# A nanobody against a TonB C-terminal domain-containing protein

The target was a TonB C-terminal domain-containing protein: MKNFTIIASLFLLVGCTIGHKQTTPVQVTDTKITSEAEKYKKQYQKKIYKIWDIPKSSTGMSASVKVFLTDSGEIEQIIFLDKEEQKFKTSIEKAIWRASPFVLPSNPESRKQARKFNMKFQAK

The starting nanobody, numbered sequentially rather than by an antibody scheme: QLQLVESGGGLVQAGGSLRLSCTASGSTGSMGWFRQGPGKEREFVAVIFSSDGSTYYVDSVKGRFTISRDNAKNTLYLQMNSLKSEDTAVYYCAASGPGKSSFDYWGKGTRVTVSS

Here is the predicted structure of the unmutated complex.
């Protein structure tokens, strides 16, 4: 359940058409808003990961992080879910800040969802 | 050096209520609550943002817990209702410095025990 967001994204993309009983209009509306927000969040995650300068001393470490954005797409808060070694933590914070600001969806409901996103960082 | 002091922990029956307080010795940015249950990792509970006073909760406490802040008293609160045994933990107050986005300041914690 802890990494539920990543798995949930995959199920949303696959589950919309594979279900033998999927019906119908109300779920489609909510799914469309969630799909748009997830598209933007994936772009944010990709941008951050591309910029992330992984410290060599951090090999084998991982962190789960929640990122909160303002309505203008600037960083509001970065929350590490567990305690992290300082150099590893700092590298992640720098990557998130260097990737900011983030472009938000124009649709208000998608915007609300895209303003908060989770990331897992693994130093390989 | 900013100091955070929690109070209000104790023993409470399941279904009961408890209010935690955290007094800050100086100015802060955003403030929040974390908790660490027996044998578990510390986890996020709730945050109140300094920019606009908006709040965010972990799903397991949403609708039961309310985070609030009294700026005049420099005090953060956590109202905990409909308590469950899984809410048993040491609760930590955390704060960002003014204008900062990382929780760099932490209290020593206050213990909450929820009995069946």

All structures and binding changes described here were predicted by computation, not observed in experiments.

## The CDR3 loop and its base

The first candidate carried S102D in the binder's third complementarity-determining region (CDR3), where S102 hydrogen-bonded to E93 on a target helix. Per the model, S102D probably impaired recognition of the target severely. No reliable pose emerged, plausibly because a hydrogen-bond donor had become a negative charge facing another. The starting sequence remained the working design.

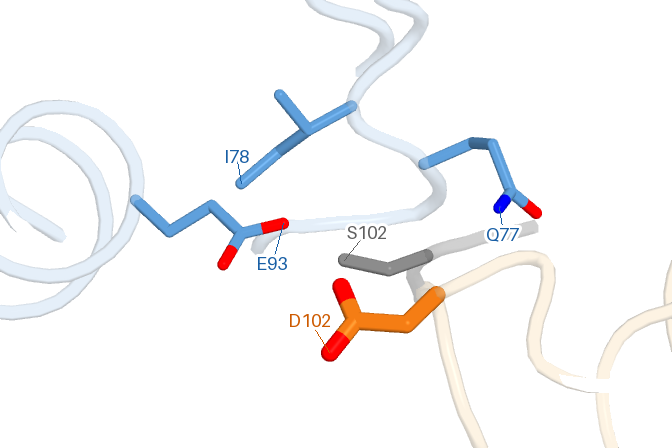
S102D beside target Q77, I78 and E93, with the old side chain gray, the new one orange and target residues blue. Here and below, any dashes link polar atoms that lie close in one sampled model; only those that persist from model to model count as bonds in the text.

Next, S102T was paired with S96A at the base of CDR3, where S96 hydrogen-bonded to Q77 on a target strand. The variant and the working design were predicted to bind about equally, and the swaps were not kept. Binder A96 only grazed target Q77, while T102 rested against target I78 and E93. Either the serine hydrogen bonds were dispensable or the new packing offset their loss.

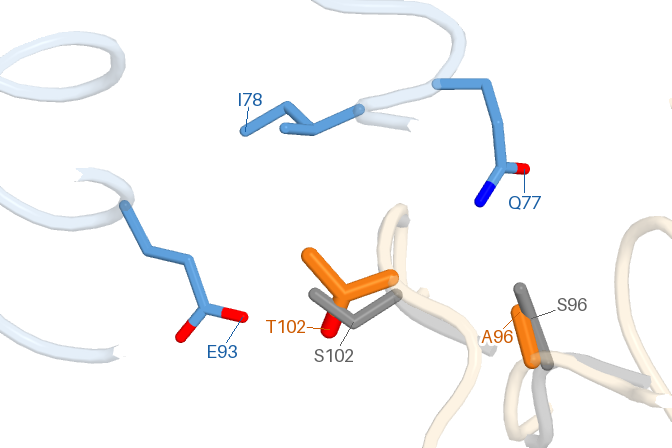
S96A/S102T with target Q77, I78 and E93.

## Loop contacts along the target's strands and helix

S30M/Y56E replaced a CDR1 serine that hydrogen-bonded to target Q77 and a tyrosine flanking CDR2 that lay against target F68 and K116. Carrying both, the binder formed a weaker predicted interaction than the working design did. Its placement was uncertain. Losing a polar contact or putting a charge beside an aromatic ring could each have been responsible.

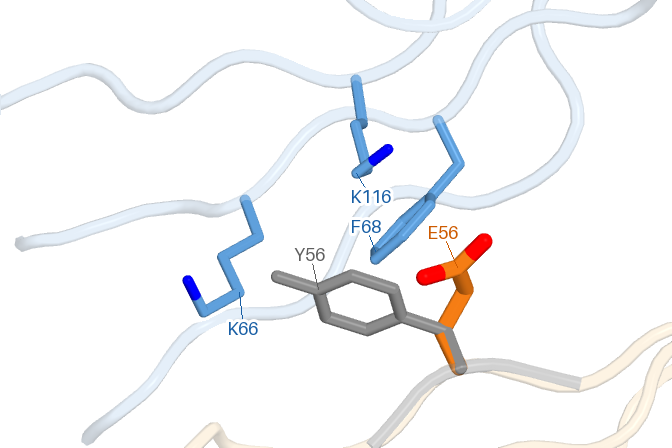
Y56E laid onto the earlier design's pose, with target K66, F68 and K116.

S96L/S102T returned to the serines that bonded to target Q77 and E93. Against the target, this variant was predicted to perform worse than the working design, and it had no dependable pose. Since T102 had been tolerated alongside A96, the difference pointed to leucine, which may have been too bulky for the base of the loop.

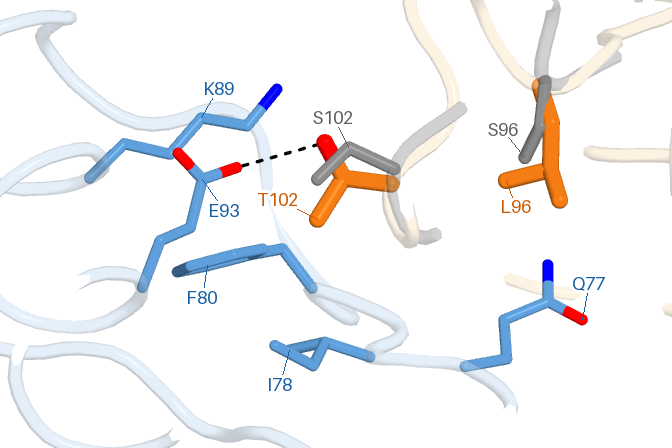
S96L/S102T with target Q77, I78, F80, K89 and E93.

S30K/S101K altered two partners of target Q77. Binder S101 also paired backbone to backbone with target I78, and both touched and hydrogen-bonded to target W97. Per the model, the lysines probably impaired recognition greatly. The complex could not be placed with confidence; long, charged side chains may have fitted poorly where small serines had approached the strand.

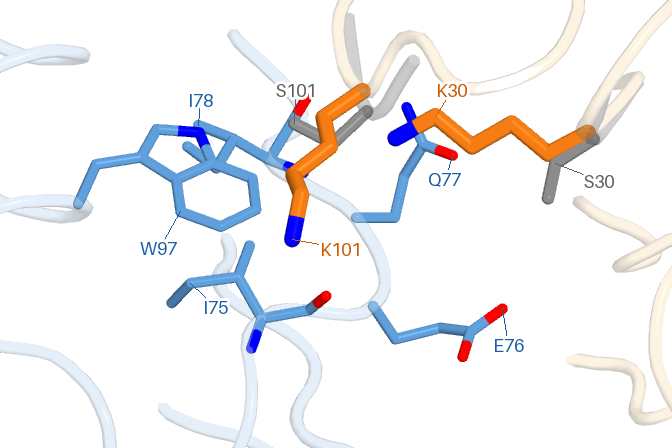
S30K/S101K laid onto the earlier design's pose, with target I75, E76, Q77, I78 and W97.

S51G/S102D removed the CDR2 hydroxyl that bonded to target E76, along with the CDR3 hydroxyl that bonded to target E93. Compared with the working design, the variant was expected to bind far more weakly. No clear pose resulted. S102D had been very damaging alone, so the candidate revealed little about glycine at position 51.

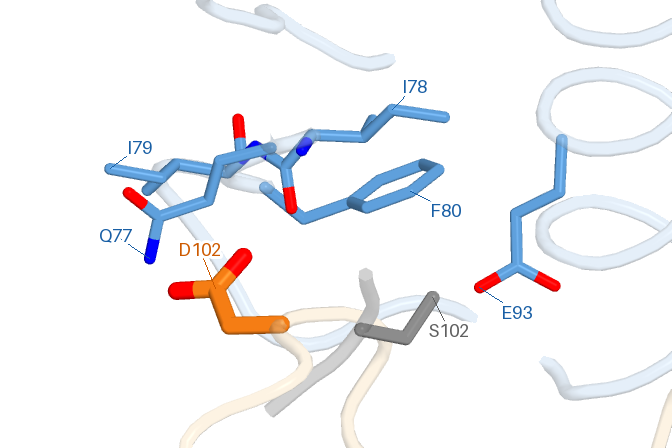
S102D with target Q77, I78, I79, F80 and E93.

S54D changed a CDR2 serine that had no lasting contact with the target. With this swap, the modelled interaction was weaker than that of the working design. The pose was unresolved, and the contacts did not explain the loss.

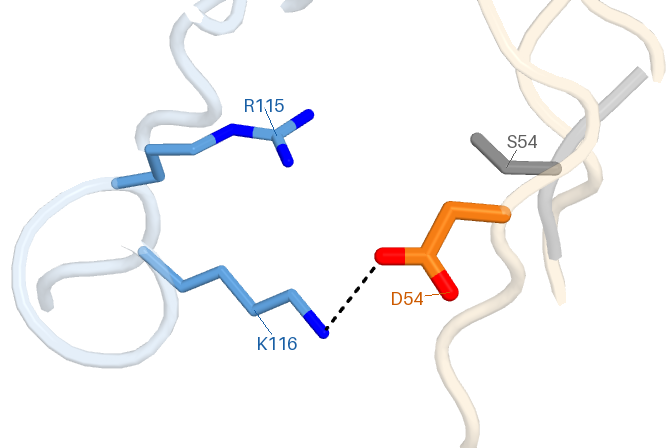
S54D with target R115 and K116.

F49Q/S101L replaced the CDR2 phenylalanine lying across target F68, E76 and Q77, and the serine engaging target Q77, I78 and W97. The variant performed worse than the working design in the prediction, without a trustworthy pose. Reduced nonpolar packing at position 49 was one possible cause, but neither swap was tested alone.

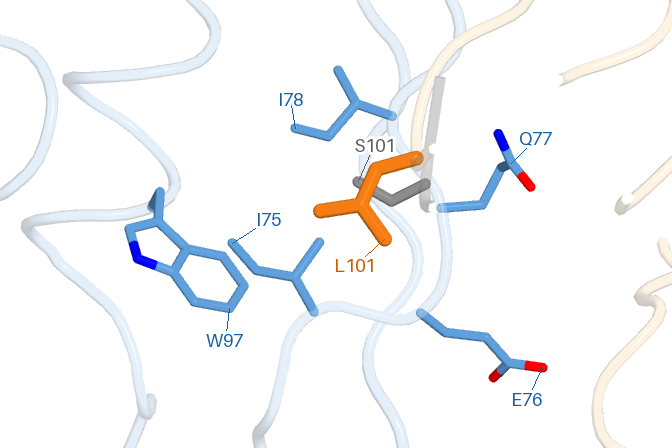
S101L with target I75, E76, Q77, I78 and W97.

S102A simply deleted the hydroxyl that bonded to target E93. According to the model, it probably impaired recognition. No binding geometry was well supported. Alanine may have given up the hydrogen bond without supplying the packing that threonine had offered.

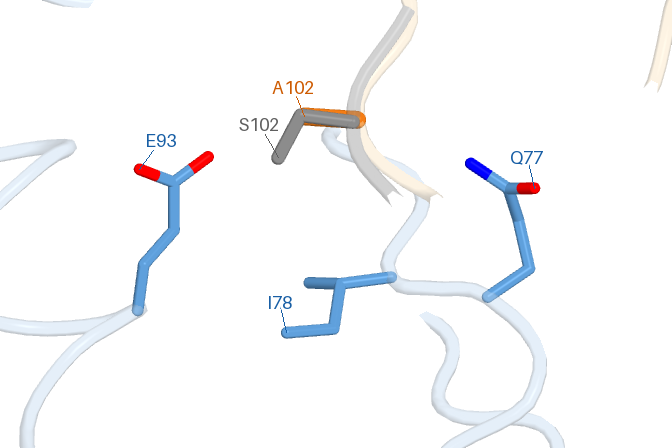
S102A laid onto the earlier design's pose, with target Q77, I78 and E93.

S101W/S102R enlarged the adjacent CDR3 serines, the first engaging target Q77, I78 and W97 and the second target E93. The variant was predicted to bind more tightly than the working design, and took its place. Binder W101 spread across target I75, E76, I78, E93 and W97 and retained the backbone hydrogen bond to Q77, whereas R102 only brushed target Q77 and E93.

The pose also shifted. Binder S51 gained a backbone hydrogen bond to target E76, and binder D52 a salt bridge to target R115. Framework residues F34 and V47 left target I79, and binder E41 moved away from the like charge of target D82. The broad indole ring, spanning strand and helix, offered a likely explanation, although its share could not be separated from that of the arginine or the shift.

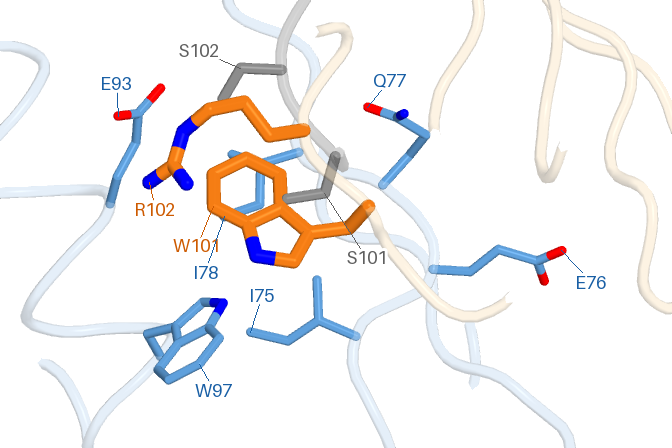
S101W/S102R with target I75, E76, Q77, I78, E93 and W97.

## CDR2 and the surface around target F68 and E76

On this new background, F49W/S51G enlarged the ring that covered target F68, E76 and Q77 and removed a serine bonded to E76 through both backbone and side chain. Carrying these swaps, the binder formed a much weaker computed interaction than the working design did. No convincing pose was found. Crowding by tryptophan, loss of the hydroxyl and a more flexible loop were all possible causes.

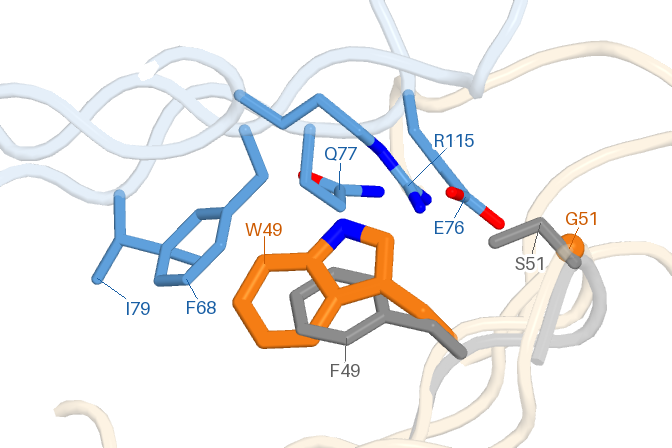
F49W/S51G laid onto the earlier design's pose, with target F68, E76, Q77, I79 and R115.

S50E changed a serine at the very edge of contact with target E76. The variant was predicted to perform on par with the working design and was not retained. Binder E50 made a backbone hydrogen bond to target E76, while binder S30 lost its bond to target Q77. The gain and loss may have cancelled.

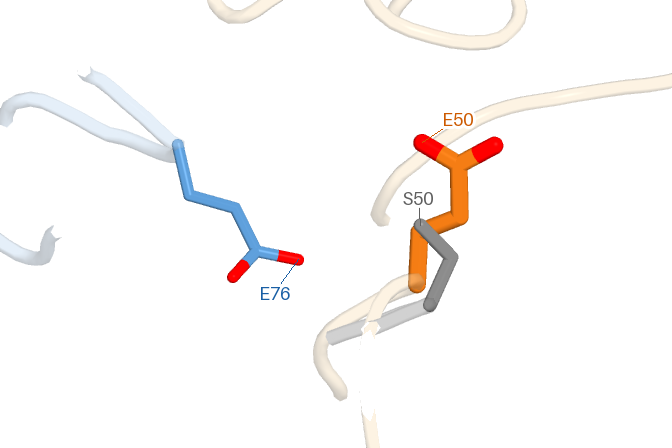
S50E with target E76.

S54D then recurred, at a serine that still lacked a steady partner. Per the model, it probably left recognition intact, and it was not carried forward. Binder D54 formed a salt bridge with target K116, perhaps too exposed to water to give a net benefit. The same swap had been harmful in the starting design, suggesting that its effect depended on the pose.

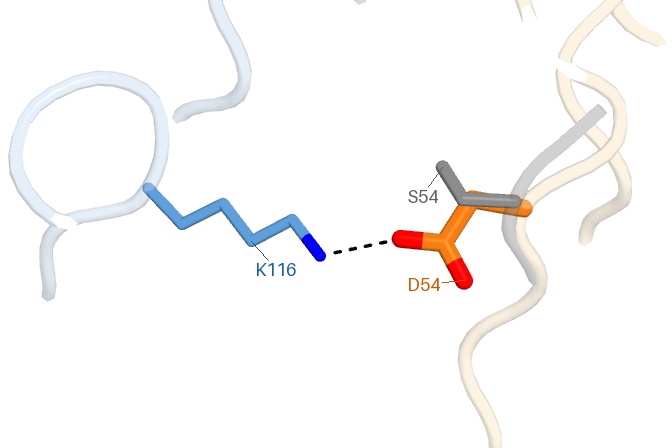
S54D with target K116.

S30I/F49S removed the CDR1 hydrogen bond to target Q77 and the ring resting on target F68, E76 and Q77. Relative to the working design, predicted binding was far weaker. The binder's position was uncertain. Both swaps changed partners of target Q77, and serine was probably too small to replace the ring's packing, but the blame could not be divided.

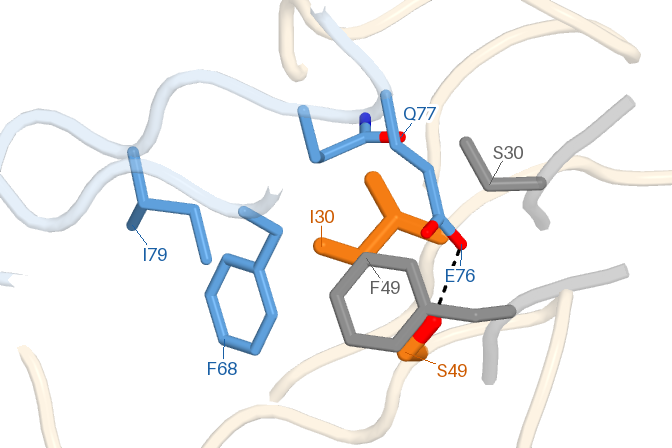
S30I/F49S with target F68, E76, Q77 and I79.

Y56D replaced a tyrosine that now leaned on target K66 and F68. With aspartate there, the modelled interaction was much weaker than that of the working design. Binder D56 nevertheless formed a salt bridge with target K66 and still touched F68. Binder F44 and F103 gained packing on target L81 and I79, respectively, while binder S30 lost its bond to target Q77. An ion pair apparently could not substitute for a broad aromatic surface, consistent with the earlier candidate containing Y56E.

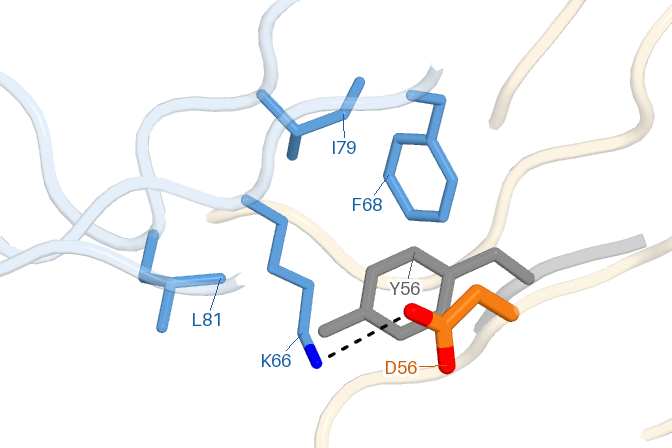
Y56D with target K66, F68, I79 and L81.

F49M exchanged the ring over target F68, E76 and Q77 for a flexible thioether chain. Against the target, the variant was predicted to perform far better, and it became the working design. Binder M49 touched the same residues, while binder E41 gained a salt bridge to target K83 and binder S50 a hydrogen bond to target E76. Methionine may have preserved nonpolar packing while letting the surrounding interface settle more closely.

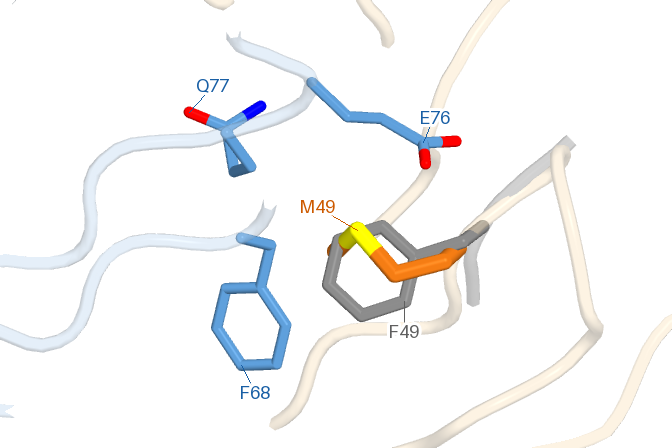
F49M with target F68, E76 and Q77.

## The loops on either side of target E76

W101R replaced the indole that covered target I75, E76, I78 and E93, at a position with a backbone hydrogen bond to target Q77. Per the model, this probably impaired recognition severely. Binder R101 kept the backbone bond and lay against target I75 and W97, but lost the other packing. Length alone seemed insufficient: this partly nonpolar patch appeared to suit a wide ring more than a charged chain.

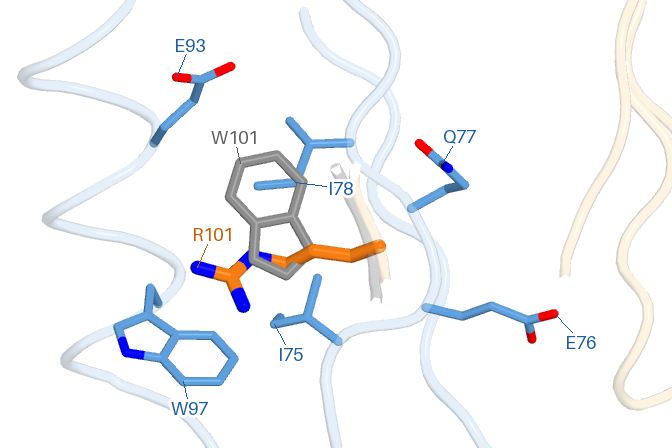
W101R with target I75, E76, Q77, I78, E93 and W97.

S51N/D52S altered a serine that hydrogen-bonded to target E76 and R115 and an aspartate that formed salt bridges with target R115 and K116. The variant was expected to bind more weakly than the working design. Binder N51 kept only the backbone bond to target E76, S52 scarcely reached target E76 and R115, and neighbouring S50 lost its bonds to E76. Together, the swaps seemed to unravel a connected polar network.

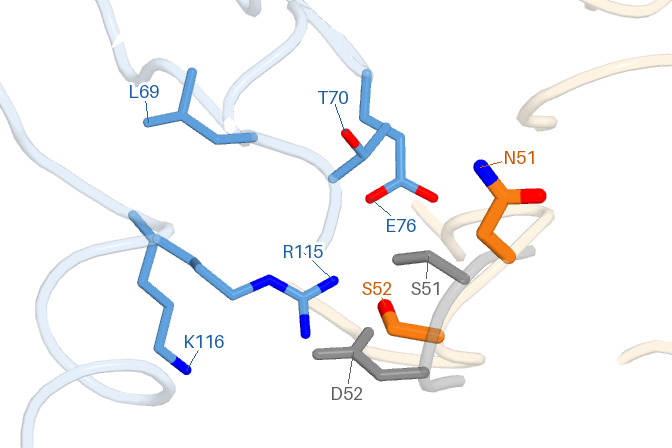
S51N/D52S with target L69, T70, E76, R115 and K116.

## The interface as a whole

The best design carried F49M/S101W/S102R: QLQLVESGGGLVQAGGSLRLSCTASGSTGSMGWFRQGPGKEREFVAVIMSSDGSTYYVDSVKGRFTISRDNAKNTLYLQMNSLKSEDTAVYYCAASGPGKWRFDYWGKGTRVTVSS

It was predicted to bind far better than the starting nanobody, with a confidently modelled interface.

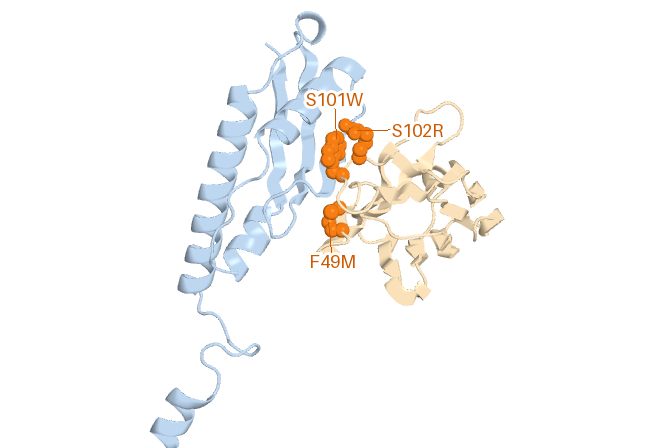
The final complex, with the target pale blue, the binder pale orange and side chains that differ from the start as orange spheres.

The predictions favored a binder that combined packing with polar contacts around the target strand from E76 to I79. Packing came from a broad tryptophan at binder position 101, a flexible, nonpolar methionine at 49, and a tyrosine at 56 against target K66, F68 and L81. Binder F44 and V47 supported these at target I79, and F103 at target Q77.

The favored polar contacts used small hydroxyl side chains, binder S30 for target Q77 and binder S50 and S51 for target E76, together with acids facing basic residues: binder D52 for target R115 and K116, and binder E41 for target K83. Position 102 accepted threonine or arginine, each in combination with another swap.

The predictions disfavored aspartate or alanine at binder position 102, aspartate at 56, arginine at 101, leucine at 96, and replacing S51 and D52 together. Extra acids at 50 or 54 brought no predicted gain, and a new salt bridge was not by itself a sign of a better design.